# Nanobody substitutions against an actinomycete cupin

A site that mixes aromatic rings and carboxylates on strands with histidines, glycines and more acids on loops poses an awkward problem: a binder has to cover the nonpolar surface while compensating the polar groups it strips of water. Here the site belongs to a cupin type-2 domain-containing protein from Actinomycetes, and the binder is a nanobody. All structures and binding outcomes below come from prediction, and none has been measured.

Target sequence: MEVLRAAGVFAVRDGEPNQYREHVRSRDLSVGTYCIPVGGKDGQHPHGEDEVYLVARGRATLRCEEGEYPVGPGTVVFVQAGERHQFVDVSEDLSIVVVFAPPEGARD

Starting nanobody: QLQLVESGGGLVQAGGSMRLSCAASRNIKDYYMGWHRQAPGKQRELVAKIYDGSTDYADSVKGRFTISRDNTKNTVYLQMNSLKVEDTAVYYCAAGRYGDYFRYWGQGTQVTVSS

Structure prediction before any mutation:
Amino acid sequence: MEVLRAAGVFAVRDGEPNQYREHVRSRDLSVGTYCIPVGGKDGQHPHGEDEVYLVARGRATLRCEEGEYPVGPGTVVFVQAGERHQFVDVSEDLSIVVVFAPPEGARD
Amino acid sequence: QLQLVESGGGLVQAGGSMRLSCAASRNIKDYYMGWHRQAPGKQRELVAKIYDGSTDYADSVKGRFTISRDNTKNTVYLQMNSLKVEDTAVYYCAAGRYGDYFRYWGQGTQVTVSS
Repeated sequence: MEVLRAAGVFAVRDGEPNQYREHVRSRDLSVGTYCIPVGGKDGQHPHGEDEVYLVARGRATLRCEEGEYPVGPGTVVFVQAGERHQFVDVSEDLSIVVVFAPPEGARD
Repeated sequence: QLQLVESGGGLVQAGGSMRLSCAASRNIKDYYMGWHRQAPGKQRELVAKIYDGSTDYADSVKGRFTISRDNTKNTVYLQMNSLKVEDTAVYYCAAGRYGDYFRYWGQGTQVTVSS
């Protein structure tokens, strides 16, 4: 069992505009955090894995092929493998829990 | 798994040029590709990264180094010009899906710049 505390996992390193960090890796899934400050750009690319996002803090717009959706604390998003998506218009520093299934990079 | 193999390192005199290559075991189109370096006793640092034609460089190498890639050959290059003794390091090729997180790493190639 691994217990993660928000204060320790959402820290943004000095000089880093965005931060993705992996915290848990098992055979079947991985758990990471993804942080985008106001003015930051989401530079991530489509993954070969299914993804679940939970917005822990912040506000932004999630852009996908079908349109744009506002996101904020408590928003949960399911992204199918290969689906293009991007957080844009970050209006409050964004902190996101990301679950990949299978683990991030497993389908590479 | 994506595998990365660097080549092209060696000894070069200051002011000289060198080109590093990184061969990937599969298609790299959807990856950020990067070159990092680690000098003795120092932390590893990002030198250059590339995705979809967009490039970014460390301040210490701007104007001297050029990253490029050939997706048909699954190969990334680092052209290093006007080399300085301070560029002496092991150079690592890296790949990932995020601009600030690289999952895959090569074994590194030594670059030694002599005065």

Each design makes substitutions in the baseline, the best nanobody so far. The first baseline is the starting sequence, which has no reliable placement on the target.

## Design 1: Arg103 to Tyr

Arg103 lies in CDR3 and has no assignable contacts yet. The predicted outcome of tyrosine here is a loss of affinity. Neither version docks convincingly, so there is no structural explanation, and the baseline stays.

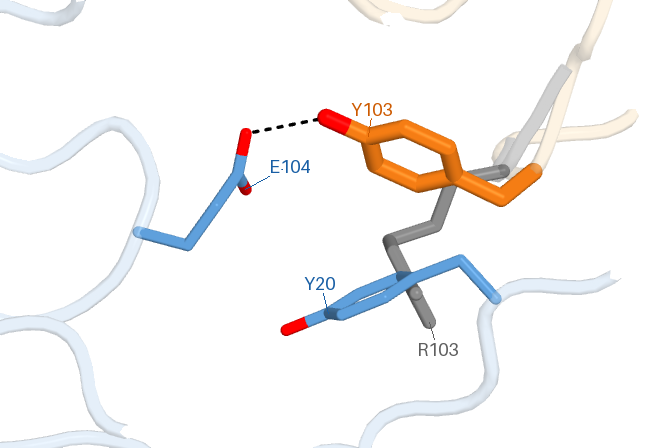
Arg103 to Tyr, with the old binder overlaid on the new pose, shows the old side chain in gray, the new in orange, and target Tyr20 and Glu104 in blue. Here and below, any dashes link polar atoms that lie close in one sampled model; a bond that most other predictions lack is treated as absent in the text.

## Design 2: Asp30 to Lys and Asp100 to Ala

These substitutions remove acids from CDR1 and CDR3, neither with a known partner. Predicted binding is impaired. The placement remains uncertain and the cause unclear, so both aspartates stay.

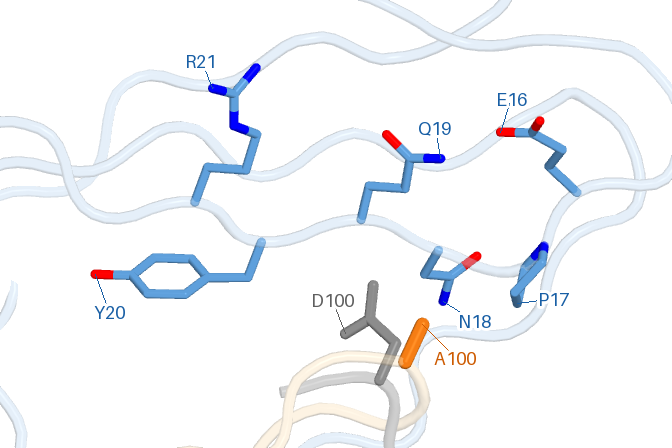
Asp100 to Ala is shown with target residues Glu16 through Arg21.

## Design 3: Tyr51 to Asp

Tyr51 is in CDR2, also without defined contacts. When aspartate is introduced, the modelled complex is tighter, and this design becomes the baseline. The nanobody now takes a definite position, with Asp51 resting against target His45 and hydrogen bonding to it. A short carboxylate probably suits that imidazole better than a bulky phenol does.

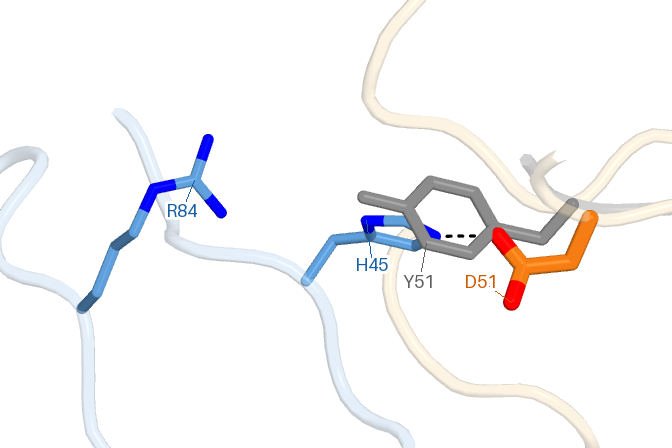
Tyr51 to Asp is shown with target His45 and Arg84.

## Design 4: Tyr98 to Ser

Tyr98 in CDR3 nestles among target Tyr20, Tyr34, Gln44, His47 and Phe100. For predicted binding, serine is about neutral, and it is not kept.

Ser98 only grazes target Tyr34, Gly43 and Gln44. Binder Tyr32 and Arg97 each lose a hydrogen bond to the target backbone, while binder Gly99 and Asp100 gain bonds to target Gly43 and Asn18, respectively. This rearrangement may offset the missing ring.

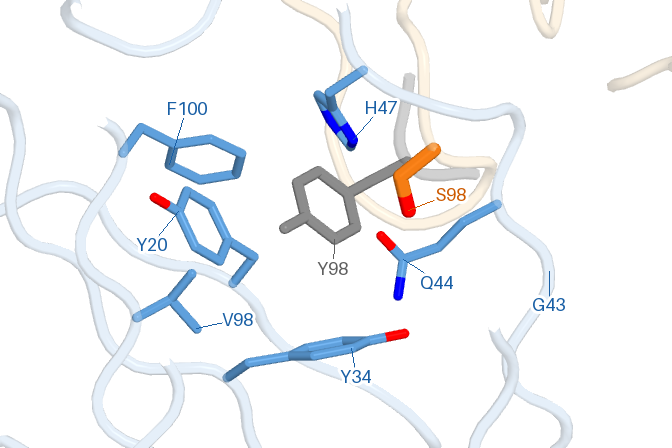
Tyr98 to Ser is shown with target Tyr20, Tyr34, Gln44, His47 and Phe100.

## Design 5: Asp30 to Gly and Arg97 to Ser

Asp30 brushes target His45 and Arg84. Arg97 in CDR3 pairs its backbone with that of target His45, hydrogen bonds to the Pro46 backbone, lies against His47 and forms a salt bridge with Asp108.

In the prediction, the change seems to hurt badly. No dependable pose remains, and the baseline stands. Losing the well-connected arginine is the likelier cause, although glycine could also loosen CDR1.

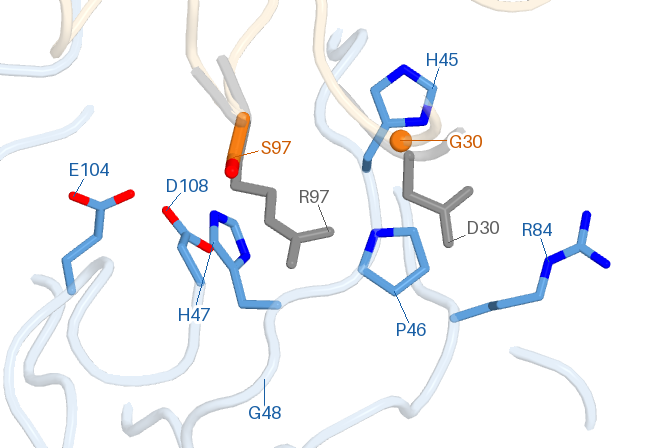
Arg97 to Ser and Asp30 to Gly are shown with target His45, Pro46, His47, Arg84 and Asp108.

## Design 6: Arg26 to Leu and Tyr101 to Trp

Arg26 in CDR1 touches target Asp108 and hydrogen bonds to its backbone, while Tyr101 in CDR3 leans on target Tyr20. The predicted outcome is essentially no change in affinity, and neither substitution is kept. Leu26 hardly reaches Asp108, whereas Trp101 retains Tyr20 and adds target Glu22. Both may be tolerated, or their effects may cancel.

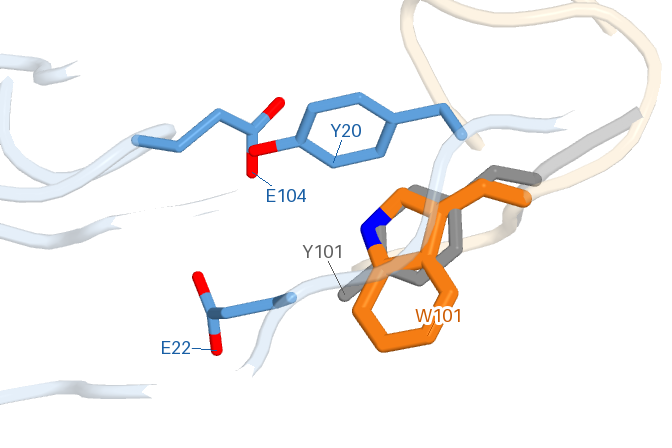
Tyr101 to Trp is shown with target Tyr20, Glu22 and Glu104.

## Design 7: Asp51 to Ser and Arg97 to Ser

Asp51 bonds to target His45, and Arg97 links that same target loop to Asp108. With serine at both positions, computed binding is severely impaired, and the design is dropped. The nanobody no longer settles into a clear position. The substitution shared with design 5 points to Arg97, though it is not changed alone.

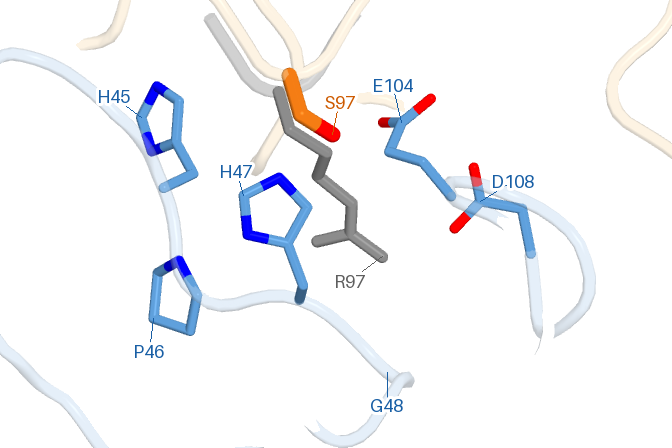
Arg97 to Ser is shown with target His45, Pro46, His47 and Asp108.

## Design 8: Arg103 to Tyr

In the current baseline, Arg103 forms salt bridges with target Glu22 and Glu104 and bonds to the Glu104 backbone, although it also sits near the like charge of target Arg25. When tyrosine is introduced, the predicted complex is far weaker and its geometry uncertain. Removing positive charge beside these acids, with nothing to replace it, is the likely cost. Arg103 stays.

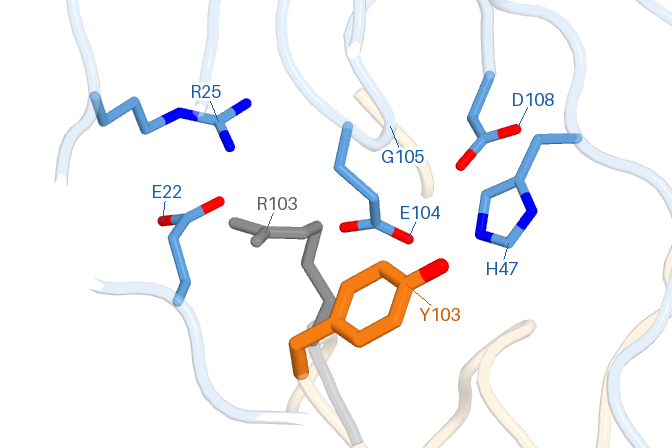
Arg103 to Tyr is overlaid on the earlier pose with target Glu22, Arg25 and Glu104.

## Design 9: Tyr31 to Lys and Tyr98 to Phe

Tyr31 in CDR1 contacts and hydrogen bonds to target Asp108, and Tyr98 occupies the target's aromatic pocket. For modelled binding, the pair is roughly neutral and is not adopted.

Phe98 keeps the pocket contacts except target His47. Lys31 forms a salt bridge with target Asp108, while binder Arg97 gives up Asp108 and its bonds to the target backbone to pair with target Glu49 and Glu104. The added charge appears to reshuffle partners without a net benefit.

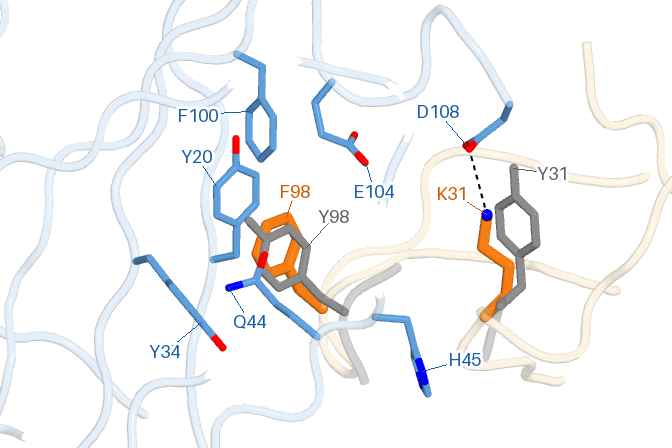
Tyr98 to Phe and Tyr31 to Lys are shown with target Tyr20, Tyr34, Phe100 and Asp108.

## Design 10: Lys29 to Gly and Asp100 to Asn

Lys29 in CDR1 has no persistent partner, and Asp100 skims target Asn18. The change seems to do little to predicted affinity, so the baseline holds. Gly29 lightly meets target His45, and Asn100 touches target Gln19 and bonds to the Tyr20 backbone. That bond may merely replace one to water.

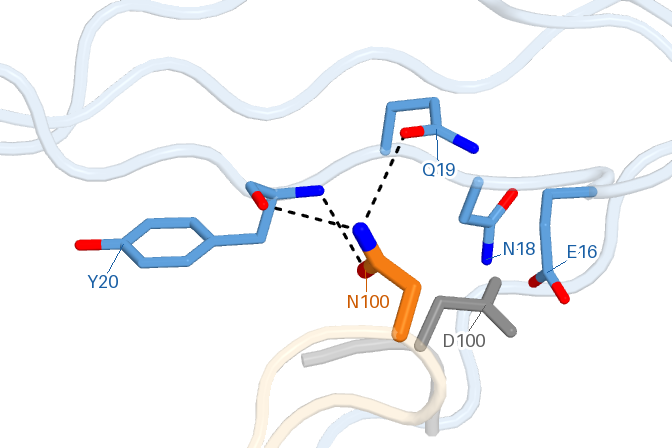
Asp100 to Asn is shown with target Asn18, Gln19 and Tyr20.

## Design 11: Tyr101 to Asp

Tyr101 rests against target Tyr20. The predicted outcome of aspartate is a large loss of affinity, with no trustworthy pose, and tyrosine stays. The substitution probably both removes ring packing and brings a negative charge near target Glu22 and Glu104.

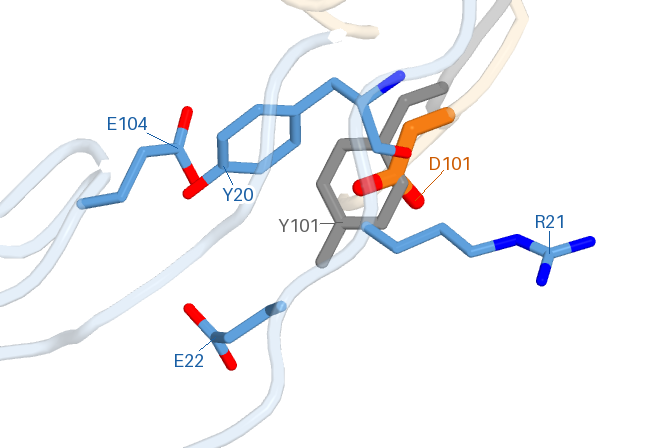
Tyr101 to Asp is overlaid on the earlier pose with target Tyr20, Glu22 and Glu104.

## Design 12: Gly99 to Ser

Gly99 in CDR3 makes no lasting contact with the target. With serine, predicted binding is improved, and Ser99 joins the baseline. It has no consistent partner in this model either, so contacts do not explain the gain. One possibility is that serine restricts a flexible loop.

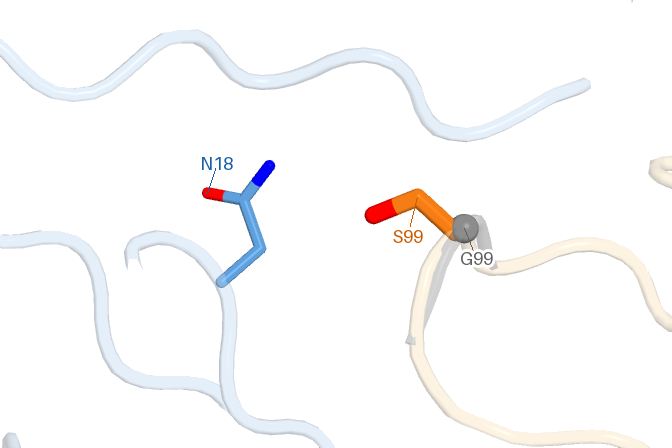
Gly99 to Ser is shown with target Asn18.

## Design 13: Arg103 to Tyr and Tyr104 to His

Arg103 pairs with target Glu22 and Glu104. Its CDR3 neighbour Tyr104 hydrogen bonds to target Asp108 and the Gly105 backbone. When both are replaced, the computed complex is much weaker and cannot be placed reliably. Histidine is mostly uncharged, so it is unlikely to make up for the arginine. Neither substitution is kept.

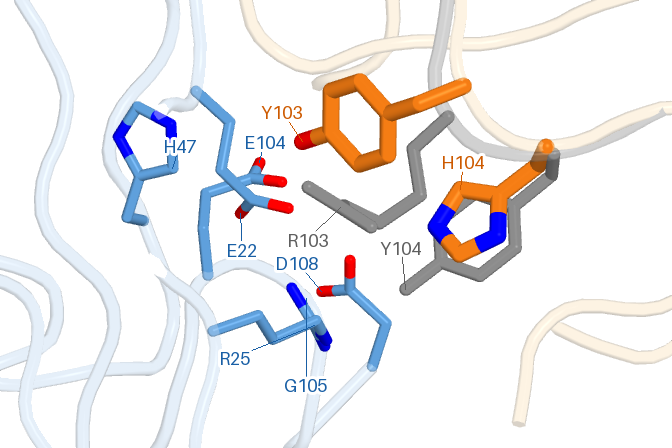
Arg103 to Tyr and Tyr104 to His are overlaid on the earlier pose with target Glu22, Glu104, Gly105 and Asp108.

## Design 14: Arg103 to Tyr

Arg103, still bridging the same target glutamates, is now replaced alone in the baseline carrying Ser99. For predicted binding, this is strongly detrimental, and the docking is again unresolved. Ser99 apparently does not compensate for the lost charge, and the baseline is unchanged.

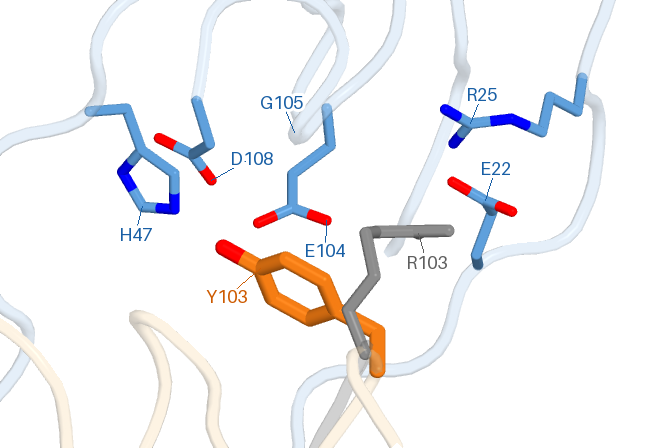
Arg103 to Tyr is overlaid on the earlier pose beside target Glu22, Arg25 and Glu104.

## Design 15: Tyr31 to Phe and Tyr98 to Arg

Tyr31 hydrogen bonds to target Asp108, and Tyr98 contacts target Tyr20, Tyr34, Gln44, His47 and Phe100. The change seems to help predicted binding, and both substitutions enter the baseline.

Arg98 keeps those contacts except Phe100, hydrogen bonds to target Gln44 and Tyr53, and forms a salt bridge with target Glu51. Phe31 stays against Asp108 without the hydrogen bond, and binder Tyr32 gains a bond to the target Gln44 backbone. Arginine plausibly satisfies both the aromatic lining and the acid of this pocket, but its effect is not separated from that of Phe31.

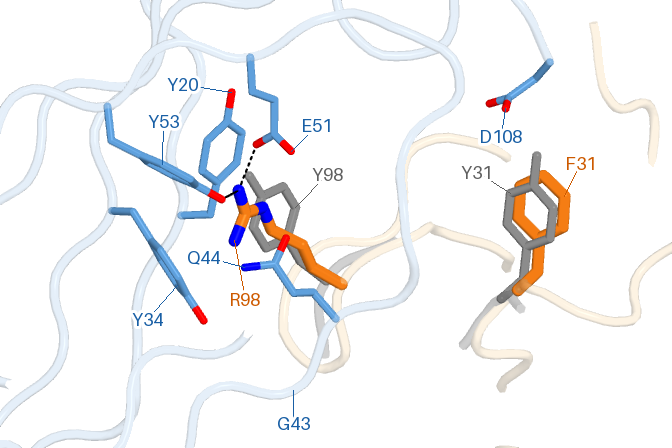
Tyr98 to Arg and Tyr31 to Phe are shown with target Tyr20, Tyr34, Gln44, Glu51, Tyr53 and Asp108.

## Design 16: Lys29 to Gly and Arg103 to Tyr

Lys29 still lacks a steady partner, and Arg103 holds target Glu22 and Glu104. The predicted outcome is a loss of affinity, and the design is set aside.

This time a pose survives. Tyr103 lies on target Glu104 and Gly105 and bonds to Asp108, while Gly29 grazes target His45. Binder Asp30 loses its packing against His45, and binder Arg98 its bond to target Tyr53. The new contacts apparently do not repay these losses and the reduced positive charge.

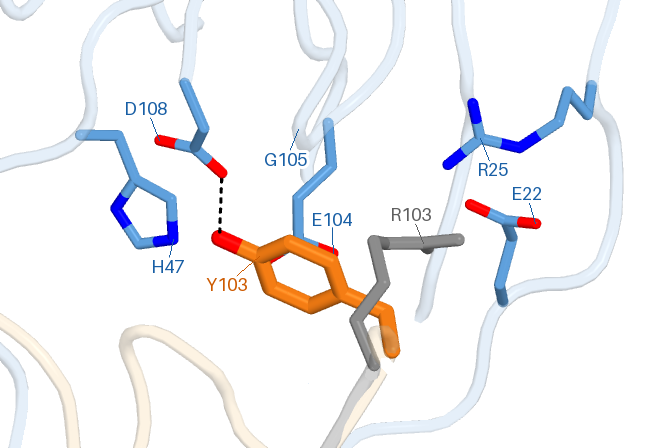
Arg103 to Tyr is shown with target Glu22, Glu104, Gly105 and Asp108.

## Design 17: Arg103 to Tyr and Tyr104 to Lys

Arg103 bridges the target glutamates near Arg25, and Tyr104 bonds to target Gly105 and Asp108. With both substituted, modelled binding is improved, making this the baseline.

Tyr103 covers target Glu104 and Gly105 and takes over hydrogen bonding to Asp108, while Lys104 rests on Gly105. In the binder framework, Leu2 replaces Gln1 as the backbone partner of Asp108. The ring and the positive charge have in effect traded places, which may preserve attraction to the acidic surface while easing repulsion from target Arg25. Lys104 shows no salt bridge and is not tested alone, so this reading is tentative.

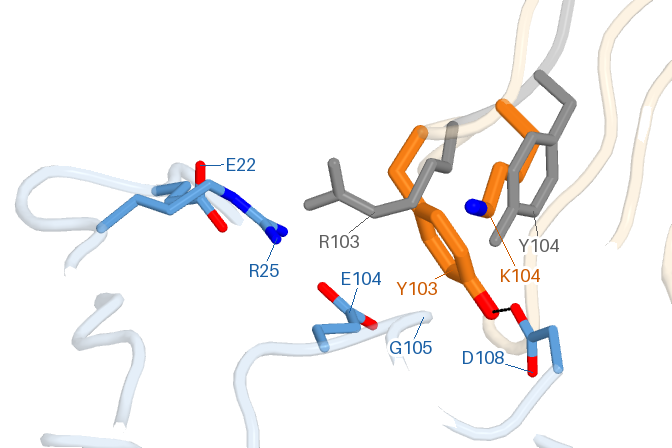
Arg103 to Tyr and Tyr104 to Lys are shown with target Arg25, Glu104, Gly105 and Asp108.

## Design 18: Asp100 to Asn

Asp100 makes only glancing contact with target Asn18. When asparagine is introduced, the predicted complex is scarcely different, and aspartate stays. Asn100 just brushes target Pro17 and Asn18, suggesting a peripheral position where acid and amide serve equally.

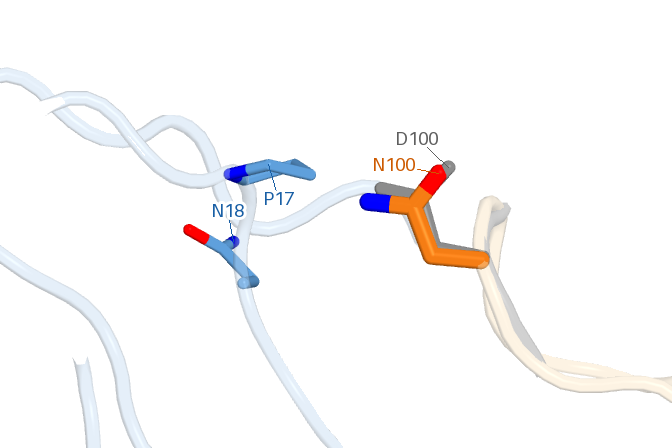
Asp100 to Asn is shown with target Pro17 and Asn18.

## Design 19: Tyr101 to Phe

Tyr101 lies against target Tyr20, and phenylalanine removes only its hydroxyl. The change seems to hurt computed binding and is not kept.

Phe101 touches target Tyr20, Glu22 and Glu104, and binder Asp100 gains a bond to the Tyr20 backbone, so the contacts do not account for the loss. A wholly nonpolar ring may suit the nearby carboxylates less well than tyrosine or tryptophan, which both carry a hydrogen bond donor.

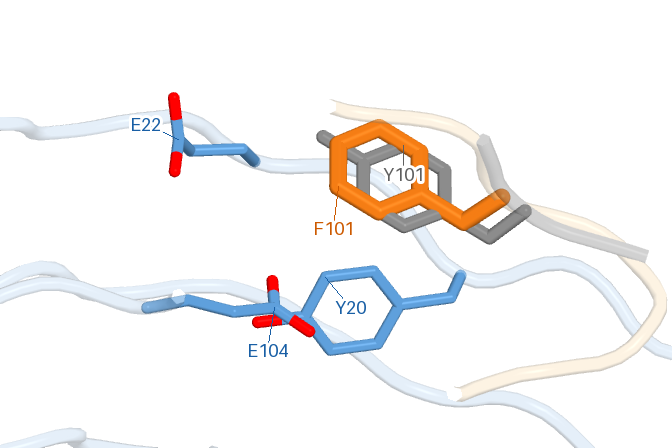
Tyr101 to Phe is shown with target Tyr20, Glu22 and Glu104.

## The resulting nanobody

Design 17 is the best overall, carrying Tyr31 to Phe, Tyr51 to Asp, Tyr98 to Arg, Gly99 to Ser, Arg103 to Tyr and Tyr104 to Lys. Its predicted binding is far better than that of the start, with moderate confidence in the interface. In this model, Arg98 also forms a salt bridge with target Asp42, and Ser99 hydrogen bonds to the backbone of target Gly43.

Final sequence: QLQLVESGGGLVQAGGSMRLSCAASRNIKDFYMGWHRQAPGKQRELVAKIDDGSTDYADSVKGRFTISRDNTKNTVYLQMNSLKVEDTAVYYCAAGRRSDYFYKWGQGTQVTVSS

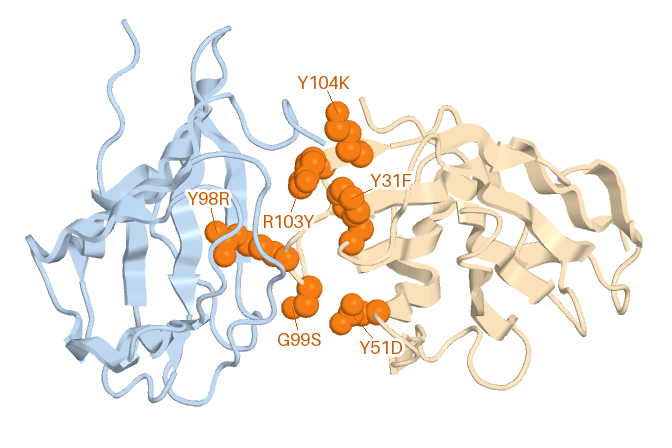
The whole final complex shows the target in pale blue, the binder in pale orange, and side chains that differ from the start as orange spheres.

## What this target wants from a binder

The predictions favor a CDR3 that combines positive charge with polar aromatic rings. Binder Arg97 ties the target's His45 loop to Asp108, and binder Arg98, adopted together with Phe31, reaches acids in the aromatic pocket. Binder position 101 suits tyrosine, or possibly tryptophan, against target Tyr20. Binder positions 103 and 104 do best with a tyrosine and a cation between them, preferably Tyr103 followed by Lys104. Around this core, the models favor aspartate at 51 against target His45 and serine at 99, with the rings at 31 and 32 lying on target loops.

The predictions argue against serine at 97, seen only in paired substitutions, against aspartate or phenylalanine at 101, and against tyrosine at 103 without a replacement charge next door. The substitutions sampled at binder positions 26, 29 and 100 bring no predicted gain, and an added contact does not by itself mean a better design.